Side-chain swaps in a minibinder against a RelE/ParE family toxin

The target was a type II toxin-antitoxin system RelE/ParE family toxin from Epilithonimonas sp.

Target sequence: MYIELSFQALQDIEEILEYYSRINQKLPTKFLERIEEAKSRIVNSELGFEIKYKTVRTVLLKQFPYHLHYVLKDDNIIIIAVLHSRINPKTYLY

Starting binder: MEESFKEQAERIKKRFARLRDRLLEEAEDSDDESDEDRARALKLLLEFFAEMDEQIERFLERNE

The predicted pose of the binder on its target:
């Protein structure tokens, strides 16, 4: 099982890293640590679970108010966006 | 104005490279992190930006 970040999700992360870098120089790497931790939780939760390809799923990052939005496609997991928790995910996802 | 996908990708690459260089420098210069924490931070940063470079290349290939 392979996790891929879409180009949009990578751009979302870059904007978040830029934002946090202006607040505290240690926050960008802490944010990336939470991203990797959340990717592991996605892999662990999706092993052996049948997935509907039309459903966007989310996972909340620890310590940061952001959700990873992802879909399952074929045998891969694709993170399609990284959005602030105060943003309604259904408003930004079609 | 019709910007080529190549021109768009080059602008994005420059923006990402500036952030990458700043974050790597800040992580190397951290004065209150253990050596292991600093190395882990640098690894995470390098891996993230390597993935960004790969996705930019894929974007260009798909849009020729």
């Amino acid at each position: 099982m392979y996790i891929e970040l879409s180009f949009q999700a990578l751009q979302d992360i870059e904007e978040i890293l830029e934002y946090y870098s202006r607040i505290n120089q240690k926050l960008p790497t802490k944010f990336l640590e939470r991203i990797e931790e959340a990717k592991s939780r996605i892999v662990n939760s999706e092993l052996g679970f049948e997935i509907k390809y039309k459903t966007v799923r989310t996972v909340l990052l620890k310590q940061f108010p952001y959700h990873l939005h992802y879909v399952l496609k074929d045998d891969n997991i694709i993170i399609i966006a990284v959005l602030h928790s105060r943003i309604n995910p259904k408003t930004y996802l079609y | 104005m019709e910007e080529s996908f190549k021109e768009q990708a080059e602008r994005i690459k420059k923006r990402f490279a500036r952030l990458r260089d700043r974050l790597l420098e800040e992580a190397e210069d951290s004065d209150d992190e253990s050596d292991e924490d600093r190395a882990r931070a640098l690894k995470l940063l390098l891996e993230f930006f390597a993935e960004m470079d790969e996705q930019i290349e894929r974007f260009l290939e798909r849009n020729e």

All structures and outcomes described here came from model predictions, and none was measured in an experiment.

1. The first candidate carried R15→D/F48→Y. Binder R15, in helix 1, had formed a salt bridge with target E14, while F48, in helix 2, lay against target L10, I13, L17 and L32. Predicted affinity decreased sharply. D15 only grazed E14, and Y48 kept just I13 and L32. An acid facing an acid and a hydroxyl in a hydrophobic patch were both plausible causes, and the pairing left them unresolved.

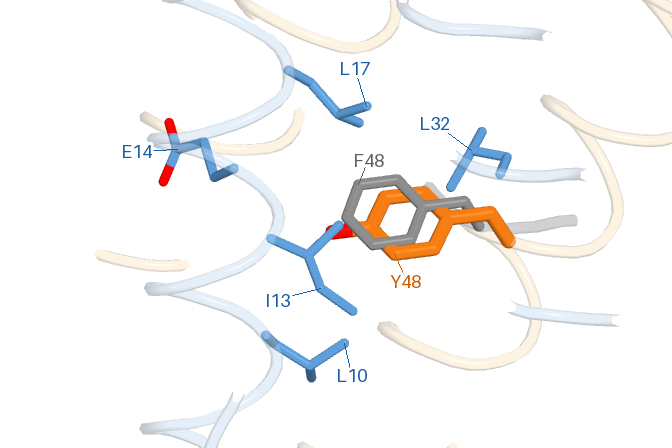
F48→Y is shown near target L10, I13, L17 and L32, with the old side chain gray, the new one orange and target residues blue. Throughout, dashed lines are the polar contacts of just the one model drawn; the text goes by what most predictions agree on, which may be fewer bonds.

2. F16→I replaced a helix 1 ring that rested on target Q11 and E14. The swap was predicted to be tolerated, with no real change, and was not kept. Isoleucine made only a glancing contact with E14, suggesting that the ring's contacts had contributed little.

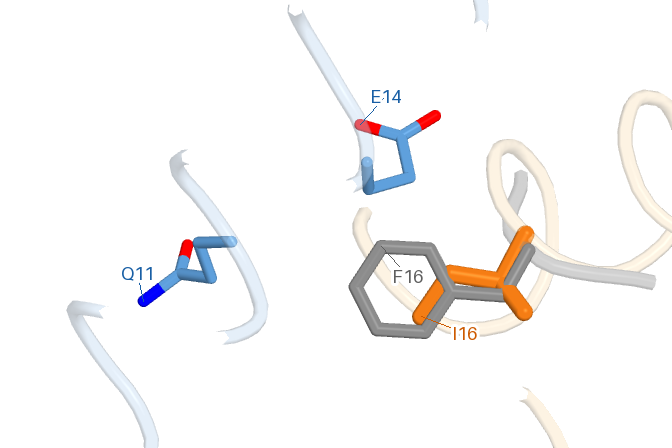
F16→I is shown with target Q11 and E14.

3. R40→H altered a helix 2 arginine that paired with target E33. Predicted affinity held steady, and the parent sequence stayed. Histidine still touched E33 without forming a salt bridge, so that charge pair appeared dispensable.

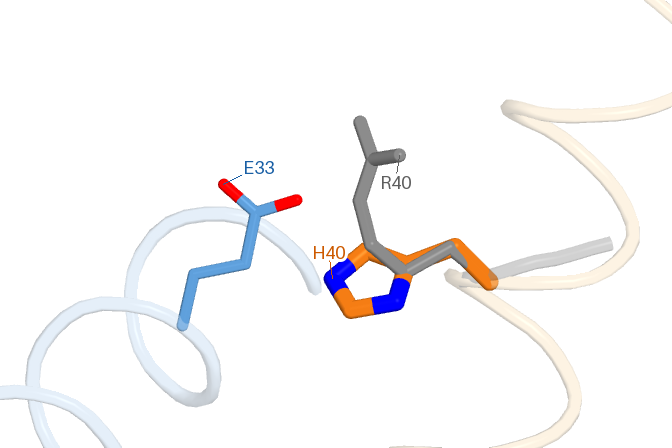
R40→H is shown beside target E33.

4. R15→Q changed only the helix 1 residue bridging to target E14. Predicted affinity decreased. Glutamine hardly reached E14, and nearby binder L19 traded target E14 and E18 for L17. Since glutamine is long and polar but neutral, the missing positive charge was the likely cause.

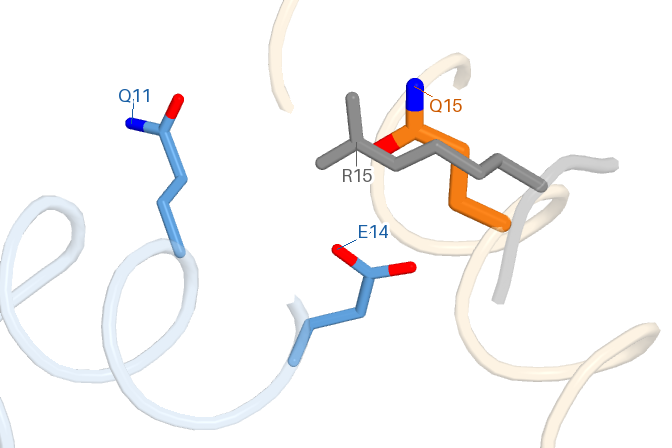
R15→Q is shown with target Q11 and E14.

5. R22→A shortened a helix 1 side chain that had a salt bridge to target E18 and a hydrogen bond to S21, though it also lay near the target's own R22. This was predicted to be damaging. Alanine made no lasting contact, and binder L23, R40 and A41 lost contacts too. The cost may have come from this wider shift as much as from the lost polar bonds.

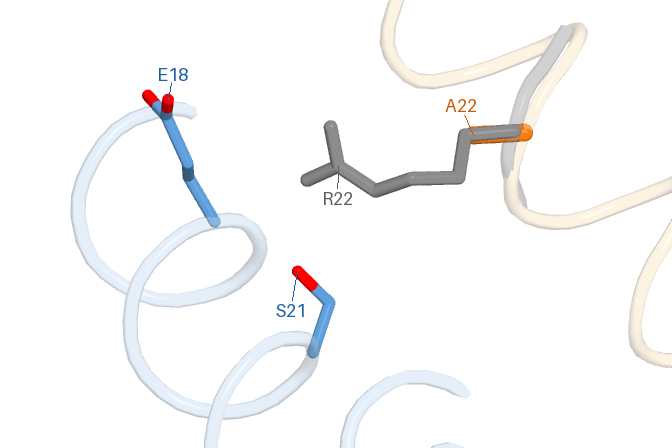
R22→A is shown with target E18 and S21.

6. L44→G removed a helix 2 side chain that leaned on target E33. Predicted affinity fell. Glycine had no stable contact with the target, so the loss of nonpolar bulk probably mattered, perhaps along with glycine's tendency to loosen a helix.

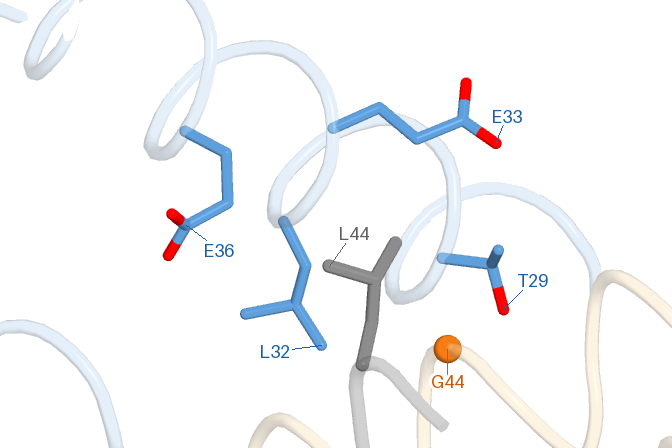
L44→G is shown near target T29, L32, E33 and E36.

7. I12→F/L44→F put a ring into each helix, where I12 had touched target F7 and L44 had touched target E33. The pair was predicted to be advantageous and became the parent sequence. F12 spread across target F7, L10, Q11 and E14, while F44 covered L32, E33 and E36. Both rings probably buried more surface, including the nonpolar stems of polar side chains, but neither could be credited alone.

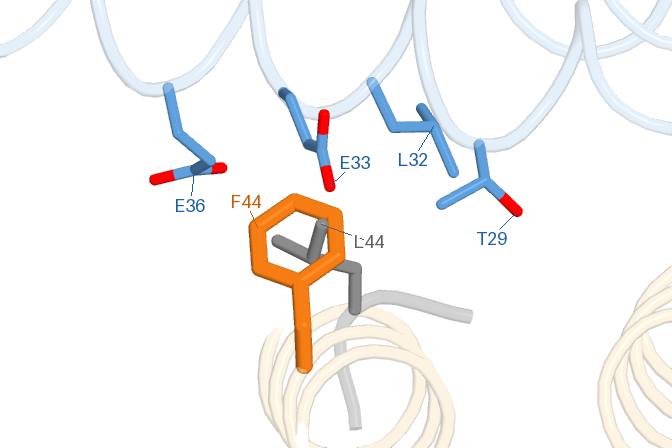
L44→F is shown against target T29, L32, E33 and E36.

8. L19→I changed the branching of a helix 1 residue that now sat on target E14 and L17. Predicted affinity increased, and the swap was carried forward. Isoleucine kept both contacts and added E18. Elsewhere, binder F49 reached target L32, and binder E51 and R62 formed salt bridges with target K39 and E4. With size and hydrophobicity unchanged, a better fit of shape was the likely explanation.

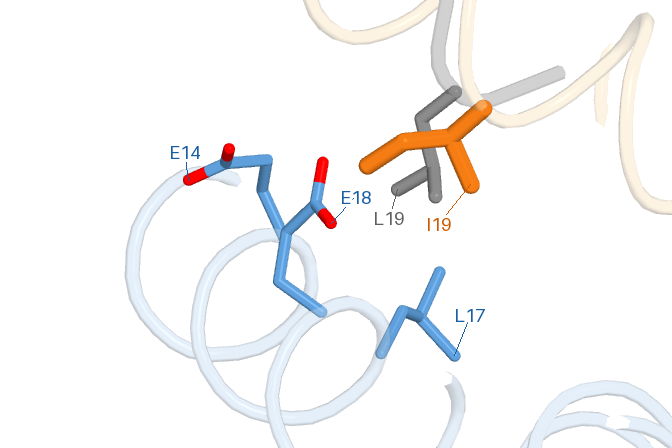
L19→I is shown with target E14, L17 and E18.

9. R15→K put a different basic residue opposite target E14, the arginine's salt-bridge partner. It was predicted to be tolerated, without a gain, so arginine stayed. Lysine preserved the bridge and also lay against E14. Together with the glutamine result, this suggested that charge mattered more than the particular side chain.

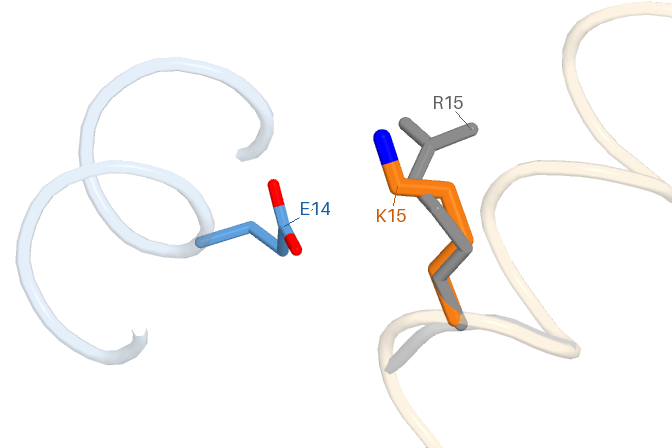
R15→K is shown facing target E14.

10. R15→I/E51→Y replaced two charged residues. Binder R15 had paired with target E14, and E51, in helix 2, had paired with target K39 while lying near the like-charged E36. Predicted affinity dropped steeply. The model could not place this binder with confidence, so no new contacts could be read. Losing the charge at 15 fitted the earlier pattern, but the tyrosine's share was unknown.

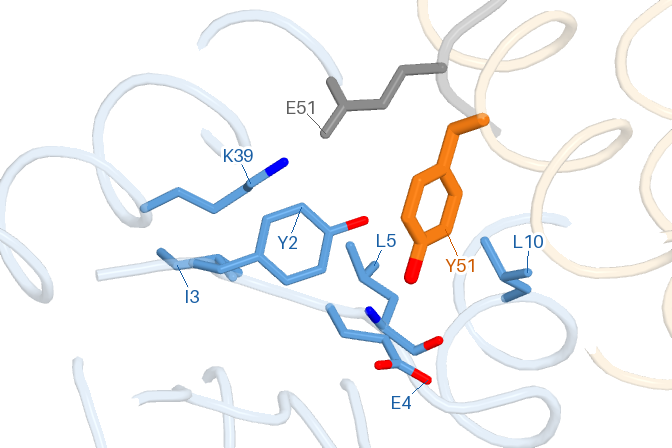
E51→Y is shown near target L5, L10 and K39, with the variant laid onto the parent's pose.

11. I19→Y enlarged the helix 1 residue nestled against target E14, L17 and E18. The swap was predicted to be severely damaging. Tyrosine hydrogen-bonded to the L17 backbone and still touched L17 and E18, but left E14. Binder R22 also lost its bridge to E18, and binder E26 lost target Q25. The ring was probably too large for this spot and displaced its neighbors.

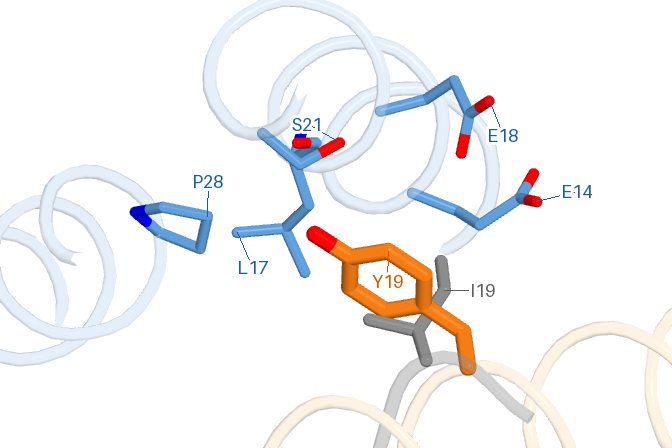
I19→Y is shown among target E14, L17, E18, S21 and P28.

12. Q55→A trimmed a helix 2 residue that touched target E4 and hydrogen-bonded to the backbone of target L5. Predicted affinity was essentially unchanged, and glutamine stayed. Alanine merely brushed L5 and L10, while binder R58 gained a salt bridge to E4 that may have offset the loss.

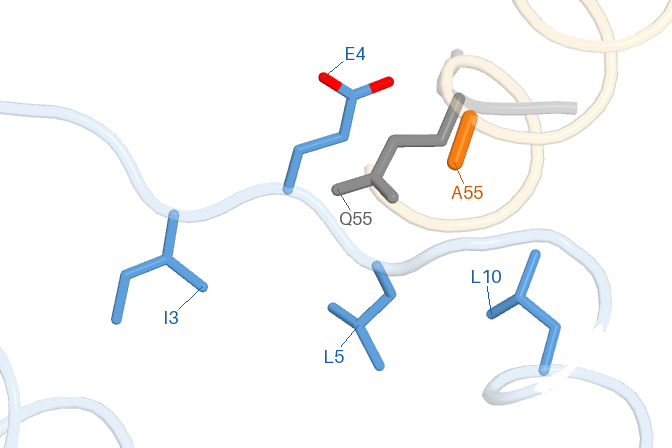
Q55→A is shown with target I3, E4, L5 and L10.

13. E33→Y changed a residue in the binder's loop that had no persistent target contact in this parent. The swap was predicted to be neutral and was set aside. Tyrosine found no partner either, which probably explained the lack of effect.

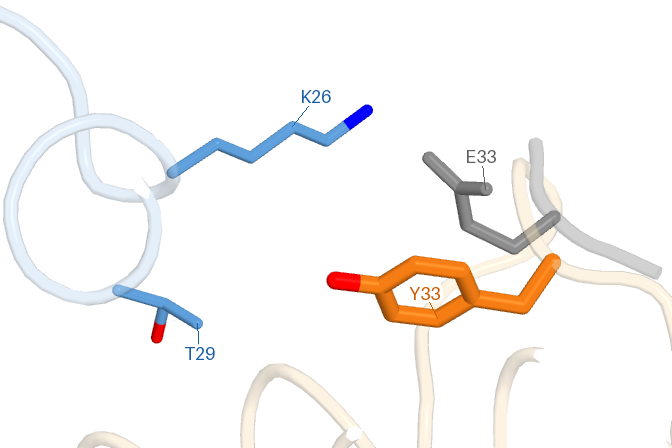
Binder E33→Y is shown near target K26 and T29.

14. A9→L/R22→D altered two helix 1 positions, where A9 touched target F7 and R22 bridged to target E18. The combination was predicted to be tolerated, with no gain, and was not adopted. L9 stayed on F7, and D22 made no steady contact. Either the bridge was dispensable in this parent or the larger leucine compensated for it.

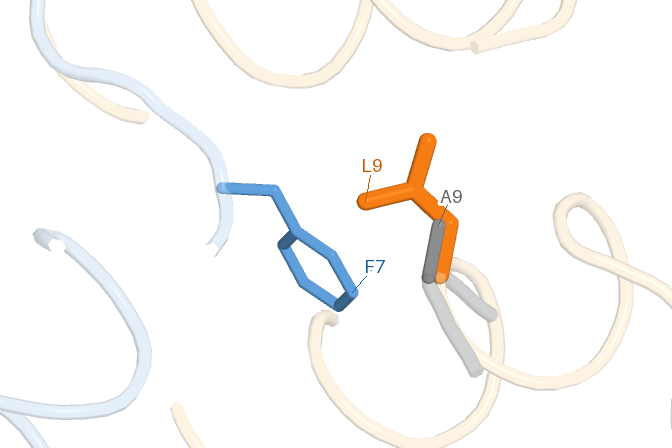
A9→L is shown beside target F7.

15. F59→H exchanged a ring late in helix 2 that lay over target L5, S6 and F7. Predicted affinity rose, making this the parent sequence. Histidine kept contact with S6 and F7 and hydrogen-bonded to the backbone of L5 and F7, while binder Q55 gained a bond to the backbone of target I3. A polar ring seemed to suit the exposed backbone at this strand's end, even though binder E51 lost its bridge to K39.

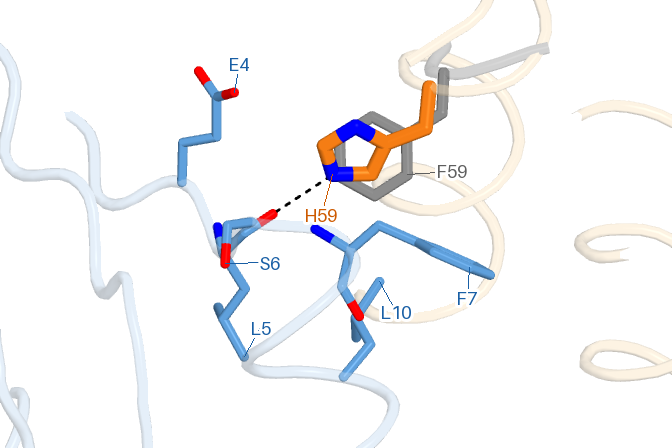
F59→H is shown with target E4, L5, S6, F7 and L10.

16. F44→Y added a hydroxyl to the helix 2 ring covering target L32, E33 and E36. A large decrease in predicted affinity followed. Tyrosine kept those contacts and gained a hydrogen bond to the L32 backbone, so its own contacts did not explain the result. Binder F16, I19 and F49 lost contacts with target I13, E14 and L32, respectively, hinting that making room for the hydroxyl disturbed packing elsewhere.

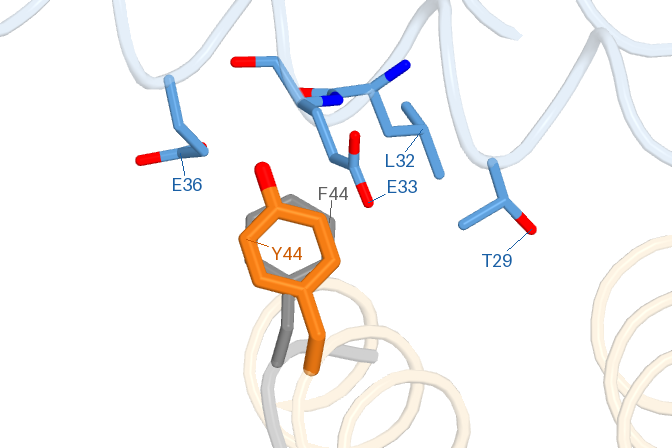
F44→Y is shown against target T29, L32, E33 and E36.

17. F44→H/F48→L replaced two neighboring helix 2 rings. Both had contacted target L32 and E36, and F44 also touched E33. The pair was predicted to be highly damaging. H44 retained only E36, and L48 scarcely reached target L5 and L32. The smaller side chains probably left L32 poorly covered, though their separate costs were unknown.

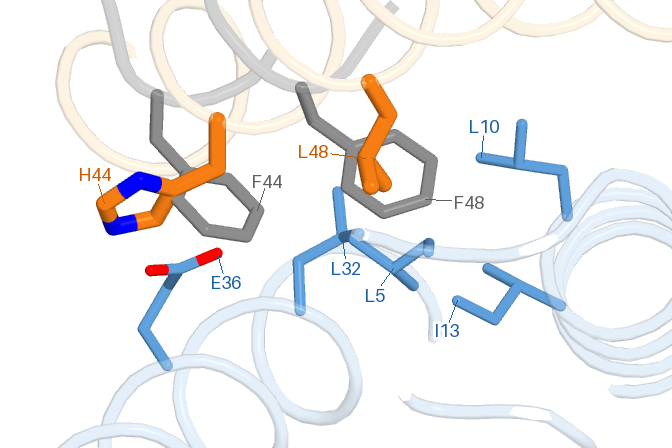
F44→H/F48→L is shown near target L5, L10, I13, L32 and E36, with the old binder laid onto the new pose.

18. A9→H/R22→E changed the helix 1 residues that touched target F7 and bridged to target E18, respectively. Predicted affinity decreased greatly, and no reliable binding pose emerged. Glutamate reaches farther than the aspartate tolerated earlier and may have been repelled by E18, but a polar histidine against F7 could equally have been responsible.

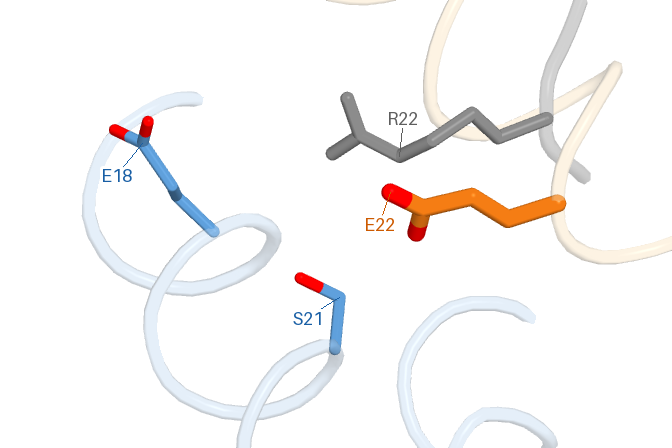
R22→E is shown with target E18 and S21.

19. A50→G removed a methyl group from a helix 2 position with no regular target contact. Predicted affinity stayed about level, and alanine was retained. Glycine made no contact either, and the helix apparently accommodated it here.

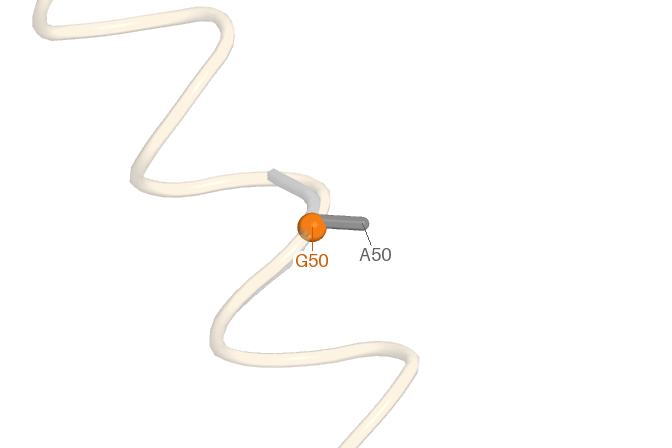
A50→G is shown with no target residue close enough to draw.

The best design was candidate 15, which carried I12→F/L19→I/L44→F/F59→H. Its predicted affinity was far higher than the starting binder's, and its interface was modelled with confidence.

Final binder: MEESFKEQAERFKKRFARIRDRLLEEAEDSDDESDEDRARALKFLLEFFAEMDEQIERHLERNE

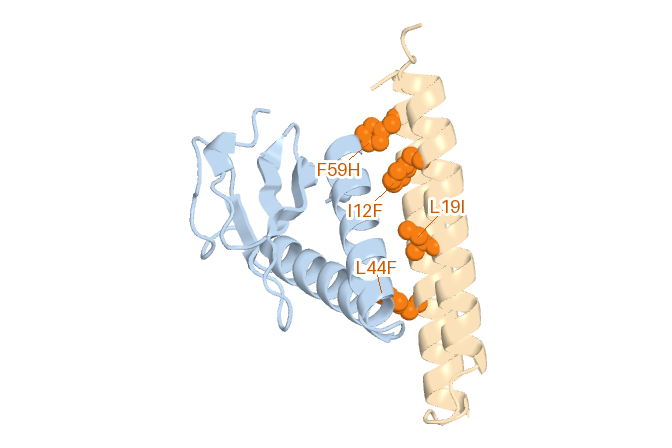
The final complex is shown with the target pale blue, the binder pale orange and the side chains that differ from the start as orange spheres.

Overall, the predictions favored well-fitted nonpolar side chains against the target's helices. On the binder, that meant phenylalanine at 12 over target F7 and L10, isoleucine at 19 against L17, and phenylalanines at 44 and 48 around L32, although 12 and 48 were only ever changed alongside another position. They also favored arginine or lysine at 15, facing target E14, and histidine at 59, bonding to the backbone of target L5 and F7. Arginine at 22, opposite target E18, was the safer choice on mixed evidence. Binder positions 16, 33, 40, 50 and 55 each accepted the swap tried there.

The predictions argued against removing the positive charge at 15, putting tyrosine at 19 or 44, and stripping side-chain bulk from the area around target L32. An added hydrogen bond was favorable at the strand's end, but did not pay where it came with disturbed packing against the target's helices.